# Nanobody substitutions against a Methyloligella GIY-YIG nuclease family protein

Target sequence: MSGGWVYVLTNKPNGILYTGVTADLSRRVWQHRSGLSAYFTKRYSLNRLVWCEFHESIEAAIQKERNMKHWPRTWKVRLVLAMNPDWDDLYETINQ

Starting nanobody: EVQLVESGGGLVQAGGSLRLSCVASGITISNSLHAWYRQPPGNERDWVATINNGIKVYADSVKGRFTVSRDNAKNTLYLQMNSLEPEDTATYYCWDFNNNIWGQGTLVTVSS

Predicted structure:
Amino acid sequence: MSGGWVYVLTNKPNGILYTGVTADLSRRVWQHRSGLSAYFTKRYSLNRLVWCEFHESIEAAIQKERNMKHWPRTWKVRLVLAMNPDWDDLYETINQ
Amino acid sequence: EVQLVESGGGLVQAGGSLRLSCVASGITISNSLHAWYRQPPGNERDWVATINNGIKVYADSVKGRFTVSRDNAKNTLYLQMNSLEPEDTATYYCWDFNNNIWGQGTLVTVSS
């Protein structure tokens, strides 16, 4: 069984939040940053990775992503602030 | 009964180094989000660094000088502080996200 990542993108600190799920976080964020992403994230330039969480099961990651898409914005902001209070782009961090 | 206990603080000259420790009990530190915060005298608590599942994130003011790490066998979180500056003077706290628990703090004083 392969694992998966749940992640949150934004356009600026405390900006528009997008929740996604992927088996390959580095490639997926690279696609967003390169403009090769879904219409919504491309239109609003949601290129900054501000939160991520690894799950050993892709099925668990998918369920977490579904749950988070229904969360109030304040709950998502709380997760981001816990990990990354300065809203830094974590892209370089996850690529080592 | 979850507890976090910081240690390793003290008086150090500017340019020096200290390693802070945060020993956890009642939880396993390896799979959860933990952070270091600091409170300078007379100021609010400021974020310093976070470790979450191998991902380490730092405040701009400490990047390149501080390193967060953990030793799962000792259930201990560390903050290695190098090239210390007087502006680093503060009480340093470790924080556990899941239980929202703080340690008692350890005072670091950096003299010029």

The site on this GIY-YIG nuclease family protein, from an unclassified Methyloligella, comprised a helix carrying L79, A82 and M83, the loop after it, and neighboring strands. In the starting nanobody, CDR1 and CDR3 met the helix, CDR2 lay across target M83 toward W5 and L90, and the framework reached the loop. Numbering is sequential along each chain, not an antibody scheme.

All structures and binding effects described here were computed, not measured. Each candidate was compared with the baseline, the best design up to that point.

## K56A

Binder K56, in CDR2, only grazed target T93. Its substitution by alanine was strongly disfavored by the calculation, and no reliable binding mode emerged. So faint a contact did not explain the loss.

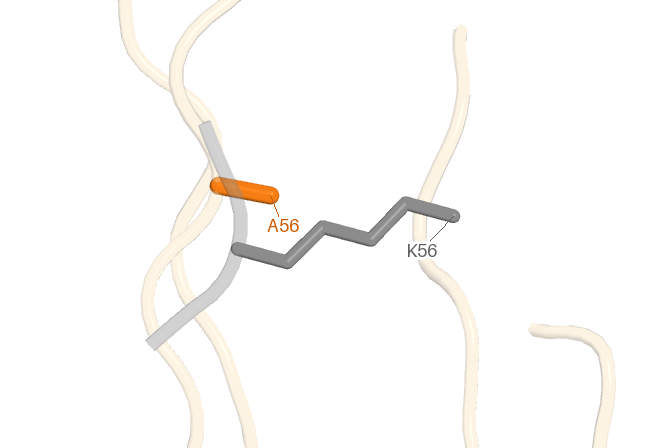
K56A, with no target residue near enough to draw; close-ups show old side chains in gray, new ones in orange and target residues in blue. In every panel, a dashed line is a polar contact in that particular model; the text counts only contacts that most of the models share.

## L33Y and K56D

Binder L33, in CDR1, rested against target A82 and M83, while K56 brushed T93. The calculation strongly disfavored this pair and could not place the nanobody with confidence. Tyrosine may have crowded the helix, but the charge reversal at 56 could also have been responsible.

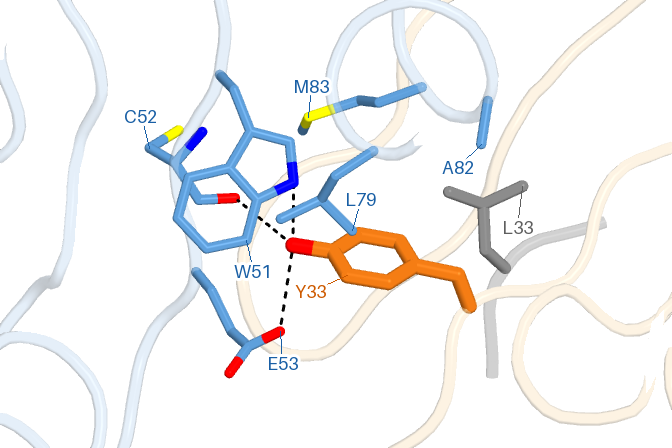
L33Y near target L79, A82 and M83.

## T50V

In CDR2, binder T50 lay against target M83 and hydrogen-bonded to its backbone. Valine was heavily disfavored, with no dependable complex predicted. It is close to threonine in shape but has no hydroxyl, suggesting that the hydrogen bond mattered.

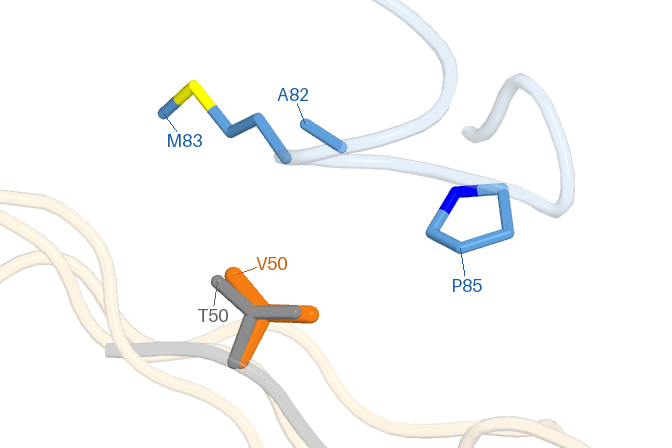
T50V overlaid on the baseline complex, with target A82, M83 and P85.

## N52I and N53Y

Within CDR2, binder N52 contacted target M83, and N53 skimmed target F54. Together the substitutions were disfavored by a wide margin, leaving the docking uncertain. Larger, less polar side chains may have fitted poorly beside the target strand, though neither was tested alone.

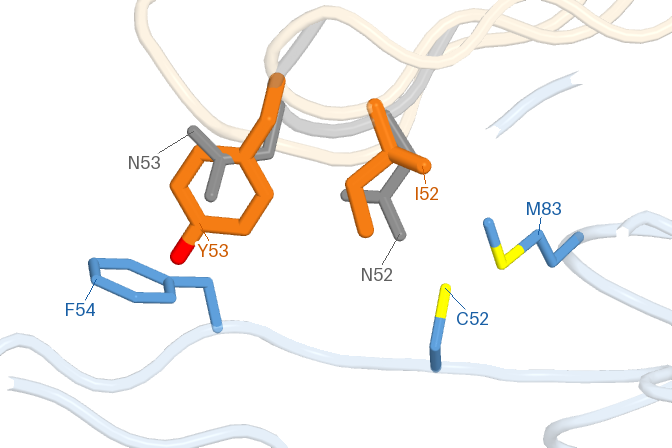
N52I and N53Y overlaid on the baseline complex, with target C52, F54 and M83.

## I55R

Binder I55, also in CDR2, sat against target W5 and M83. The calculation strongly disfavored arginine and produced no convincing complex. A long, charged side chain probably suited this hydrophobic patch badly.

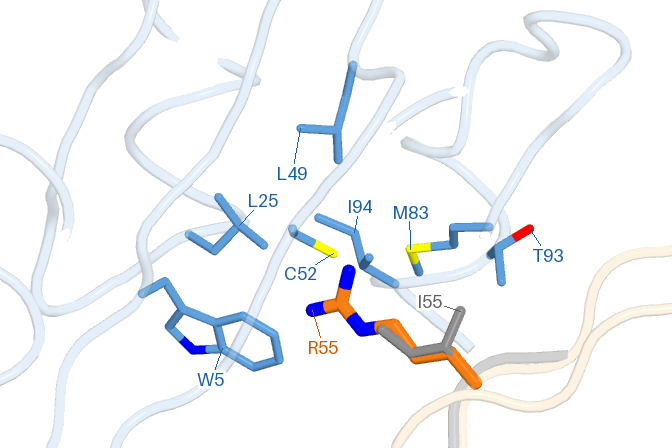
I55R overlaid on the baseline complex, with target residues including W5, C52 and M83.

## L33V and I55L

Binder L33 covered target A82 and M83, and I55 touched W5 and M83. This candidate was sharply disfavored, and its placement was unreliable. Both substitutions were hydrophobic, so side-chain length or branching probably mattered at one or both positions.

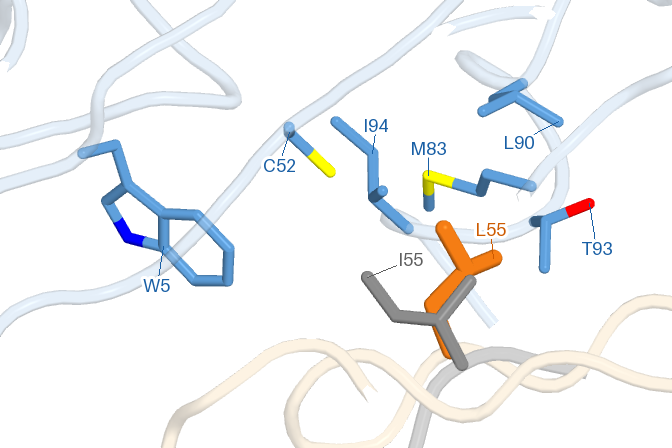
I55L among target W5, C52, M83 and L90.

## G54I and I55V

Binder G54, in CDR2, had no stable target contact, while I55 met target W5 and M83. The pair was favored by the calculation and became the baseline.

Binder I54 now leaned on target W5, V55 added target C52 to the existing contacts at 55, and binder N52 gained a hydrogen bond to the C52 backbone. Adding bulk at 54 while trimming 55 may have seated the loop closer to the strand, but the two effects were not separated here.

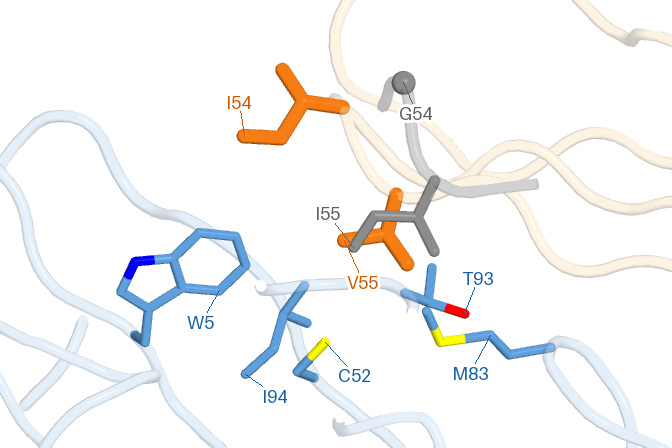
G54I and I55V beside target W5, C52 and M83.

## N53T

In the new baseline, binder N53 hydrogen-bonded to the backbone of target F54. The calculation favored threonine, which was carried forward. T53 kept that bond, and binder I54 gained contact with target F54. The compact, branched residue may have positioned its neighbor better.

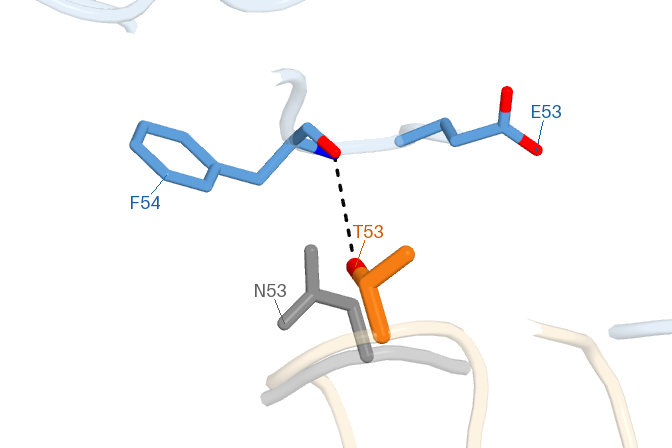
N53T next to target E53 and F54.

## I54V

Binder I54 spanned target W5 and F54. Shortening it to valine was disfavored. V54 touched only W5, and binder T53 lost its hydrogen bond to the target F54 backbone. Isoleucine's extra carbon probably helped hold the loop against both aromatic residues.

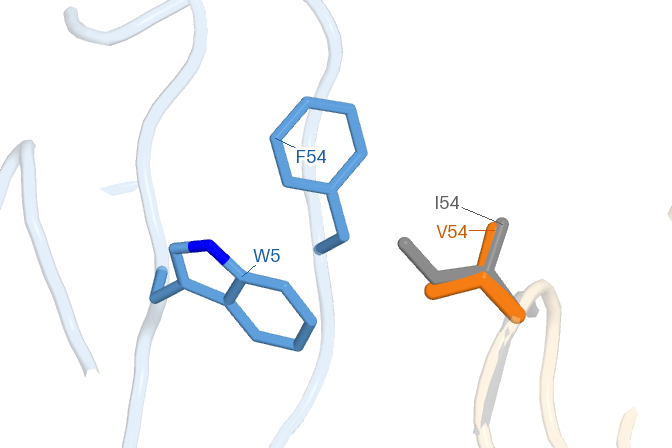
I54V with target W5 and F54.

## L33F and V57I

Binder L33 contacted target A82 and M83, and V57, in CDR2, lay on M83 and L90. The calculation strongly disfavored enlarging both.

F33 retained leucine's partners, but I57 traded target M83 for N84. Binder T53, I54 and V55 picked up target W5, I94 and L90, respectively, while N52 left M83, and both T53 and I54 lost their hold on target F54. The added bulk apparently shifted CDR2, and the new contacts did not compensate.

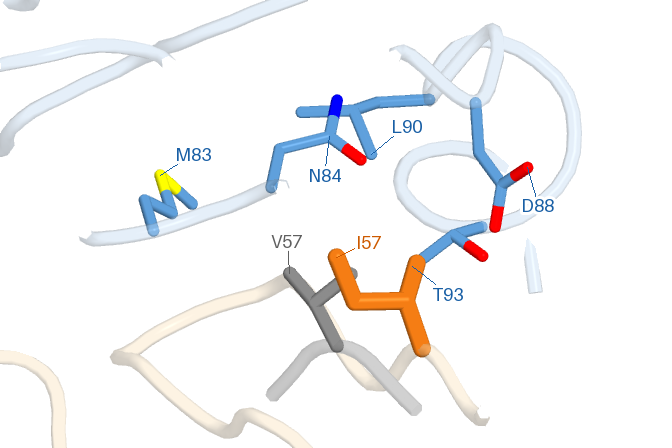
V57I near target M83, N84 and L90.

## L33V

Here the sole substitution was at binder L33, over target A82 and M83. Valine was heavily disfavored, with no trustworthy complex. It was probably too short to cover the helix well, which could also account for the earlier result with L33V and I55L.

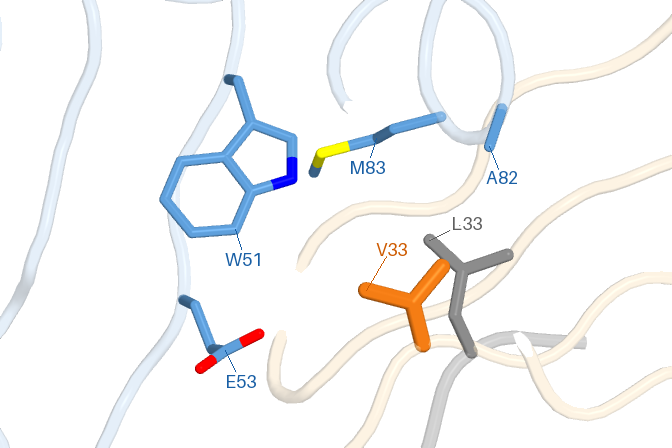
L33V facing target A82 and M83, with W51 and E53 nearby.

## T50L and F97D

Binder T50 touched target M83 and bonded to its backbone, while F97, in CDR3, lay along R78, L79 and A82. This combination was strongly disfavored, and no binding mode was settled. Leucine, like valine, lacks the hydroxyl, and aspartate put a charge on a largely nonpolar surface. Either could have been the cause.

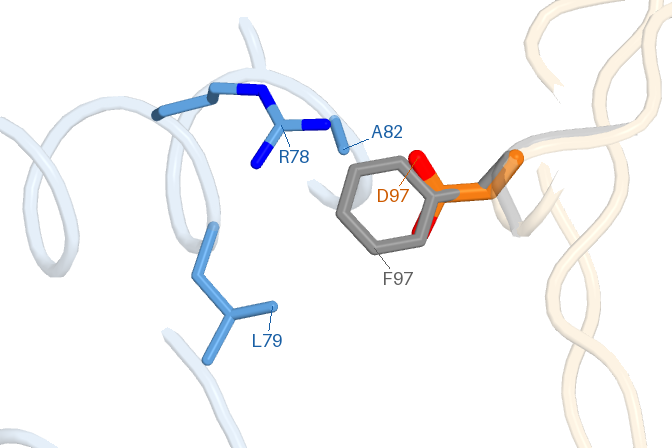
F97D overlaid on the baseline complex, with target R78, L79 and A82.

## I54R and F97Y

Binder I54 rested on target W5 and F54, and F97 on R78, L79 and A82. The calculation disfavored the pair by a large margin and left its orientation in doubt. Both substitutions added polarity at hydrophobic contacts, a plausible cost, but tyrosine's own effect remained unknown.

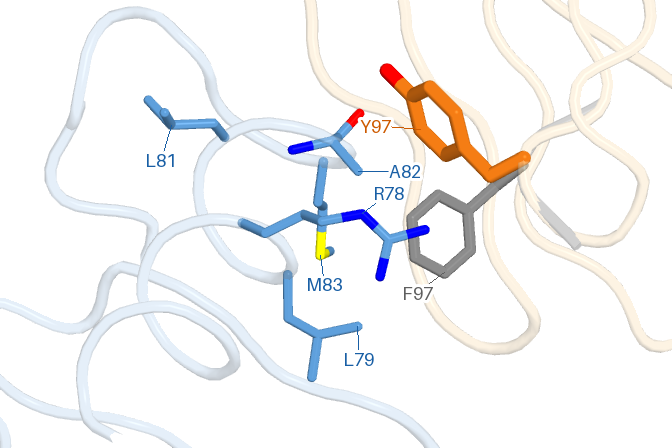
F97Y overlaid on the baseline complex, with target residues including R78, L79 and A82.

## T53N and V55I

Binder T53 bonded to the target F54 backbone, and V55 nestled among W5, C52 and M83. Restoring the starting residues was strongly disfavored and gave no credible complex. This candidate differed from the favored G54I and I55V design only at 55, suggesting that I54 needed the smaller valine beside it.

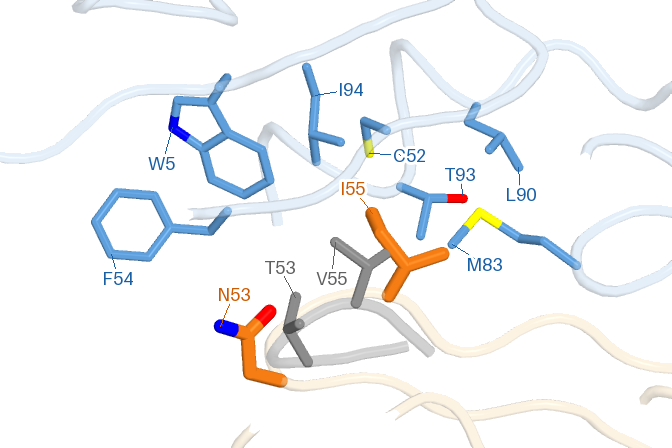
T53N and V55I near target W5, C52, F54 and M83.

## V57I

Binder V57 touched target M83 and L90. Isoleucine on its own was disfavored by the calculation. It kept both contacts and added target N84, so contacts alone did not explain the decline. The larger loss when it was paired with L33F suggested a further cost from phenylalanine.

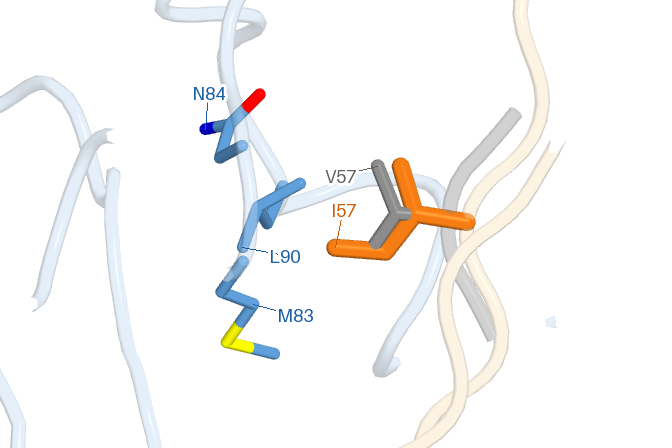
V57I with target M83, N84 and L90.

## L33F and I54V

Binder L33 lay on target A82 and M83, and I54 on W5 and F54. The pair was strongly disfavored and could not be docked reliably. I54V alone had cost less, again suggesting that a ring fitted poorly at 33.

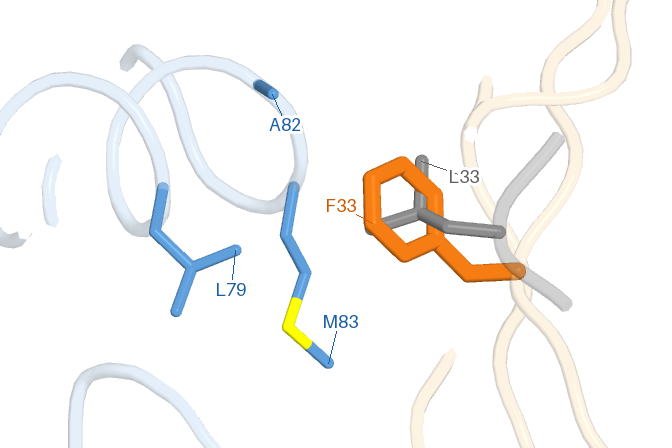
L33F beside target L79, A82 and M83.

## H34I and N98Y

Neither binder H34, in CDR1, nor N98, in CDR3, made a persistent target contact. The calculation favored these substitutions, and both were kept.

I34 still made no steady contact, but Y98 lay against target L79 and hydrogen-bonded to E53 and K64. Binder N52 also gained contact with target E53, and T53 with target F54. Tyrosine's ring and hydroxyl plausibly suited this mixed nonpolar and charged surface, although an indirect contribution from I34 could not be excluded.

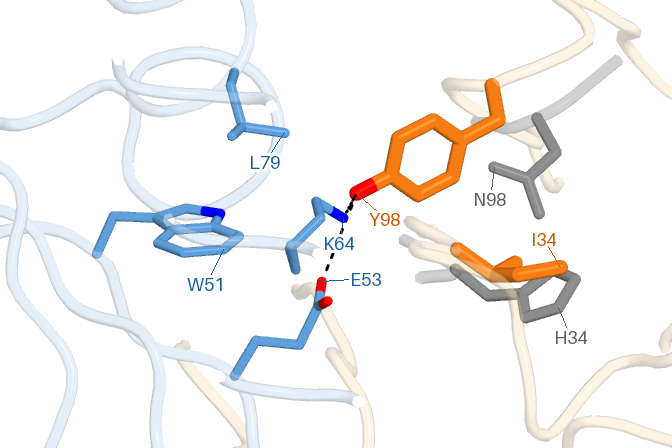
H34I and N98Y, with target W51, E53, K64 and L79.

## The resulting design

The best design carried H34I, N53T, G54I, I55V and N98Y. It was strongly favored over the starting nanobody, and its interface was predicted with confidence.

Final nanobody: EVQLVESGGGLVQAGGSLRLSCVASGITISNSLIAWYRQPPGNERDWVATINTIVKVYADSVKGRFTVSRDNAKNTLYLQMNSLEPEDTATYYCWDFYNNIWGQGTLVTVSS

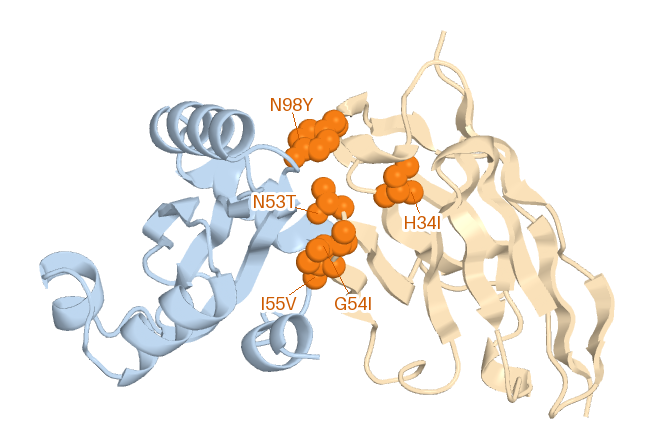
The final complex, with the target in pale blue, the binder in pale orange and side chains that differ from the start as orange spheres.

## What the predictions favored at this site

The modelled interface centered on target A82 and M83. The predictions favored a medium-sized aliphatic residue, leucine, at binder 33, and a small hydroxyl-bearing one, threonine, at 50 to bond to their backbone. Binder W95 and F97 covered the helix with aromatic rings.

Along the target strands, the favored CDR2 combined polar N52 and T53, which bonded to the backbone of target C52 and F54, with hydrophobic I54 and V55 against W5. Valine was preferred at 57, over target M83 and L90. At the edge, binder Y98 reached target L79, E53 and K64, though it was tested only alongside I34. Framework contacts went untested: binder W47 met target P85 and D86, and K63 formed a salt bridge with D88, which also lay near the like-charged binder D60.

The predictions argued against shortening 33 or 54, putting a ring at 33, removing the hydroxyl at 50, enlarging 55 or 57, and replacing K56, despite its minimal contact. Charge on the hydrophobic patches was also disfavored, directly at 55 and, less conclusively, in paired substitutions at 54 and 97.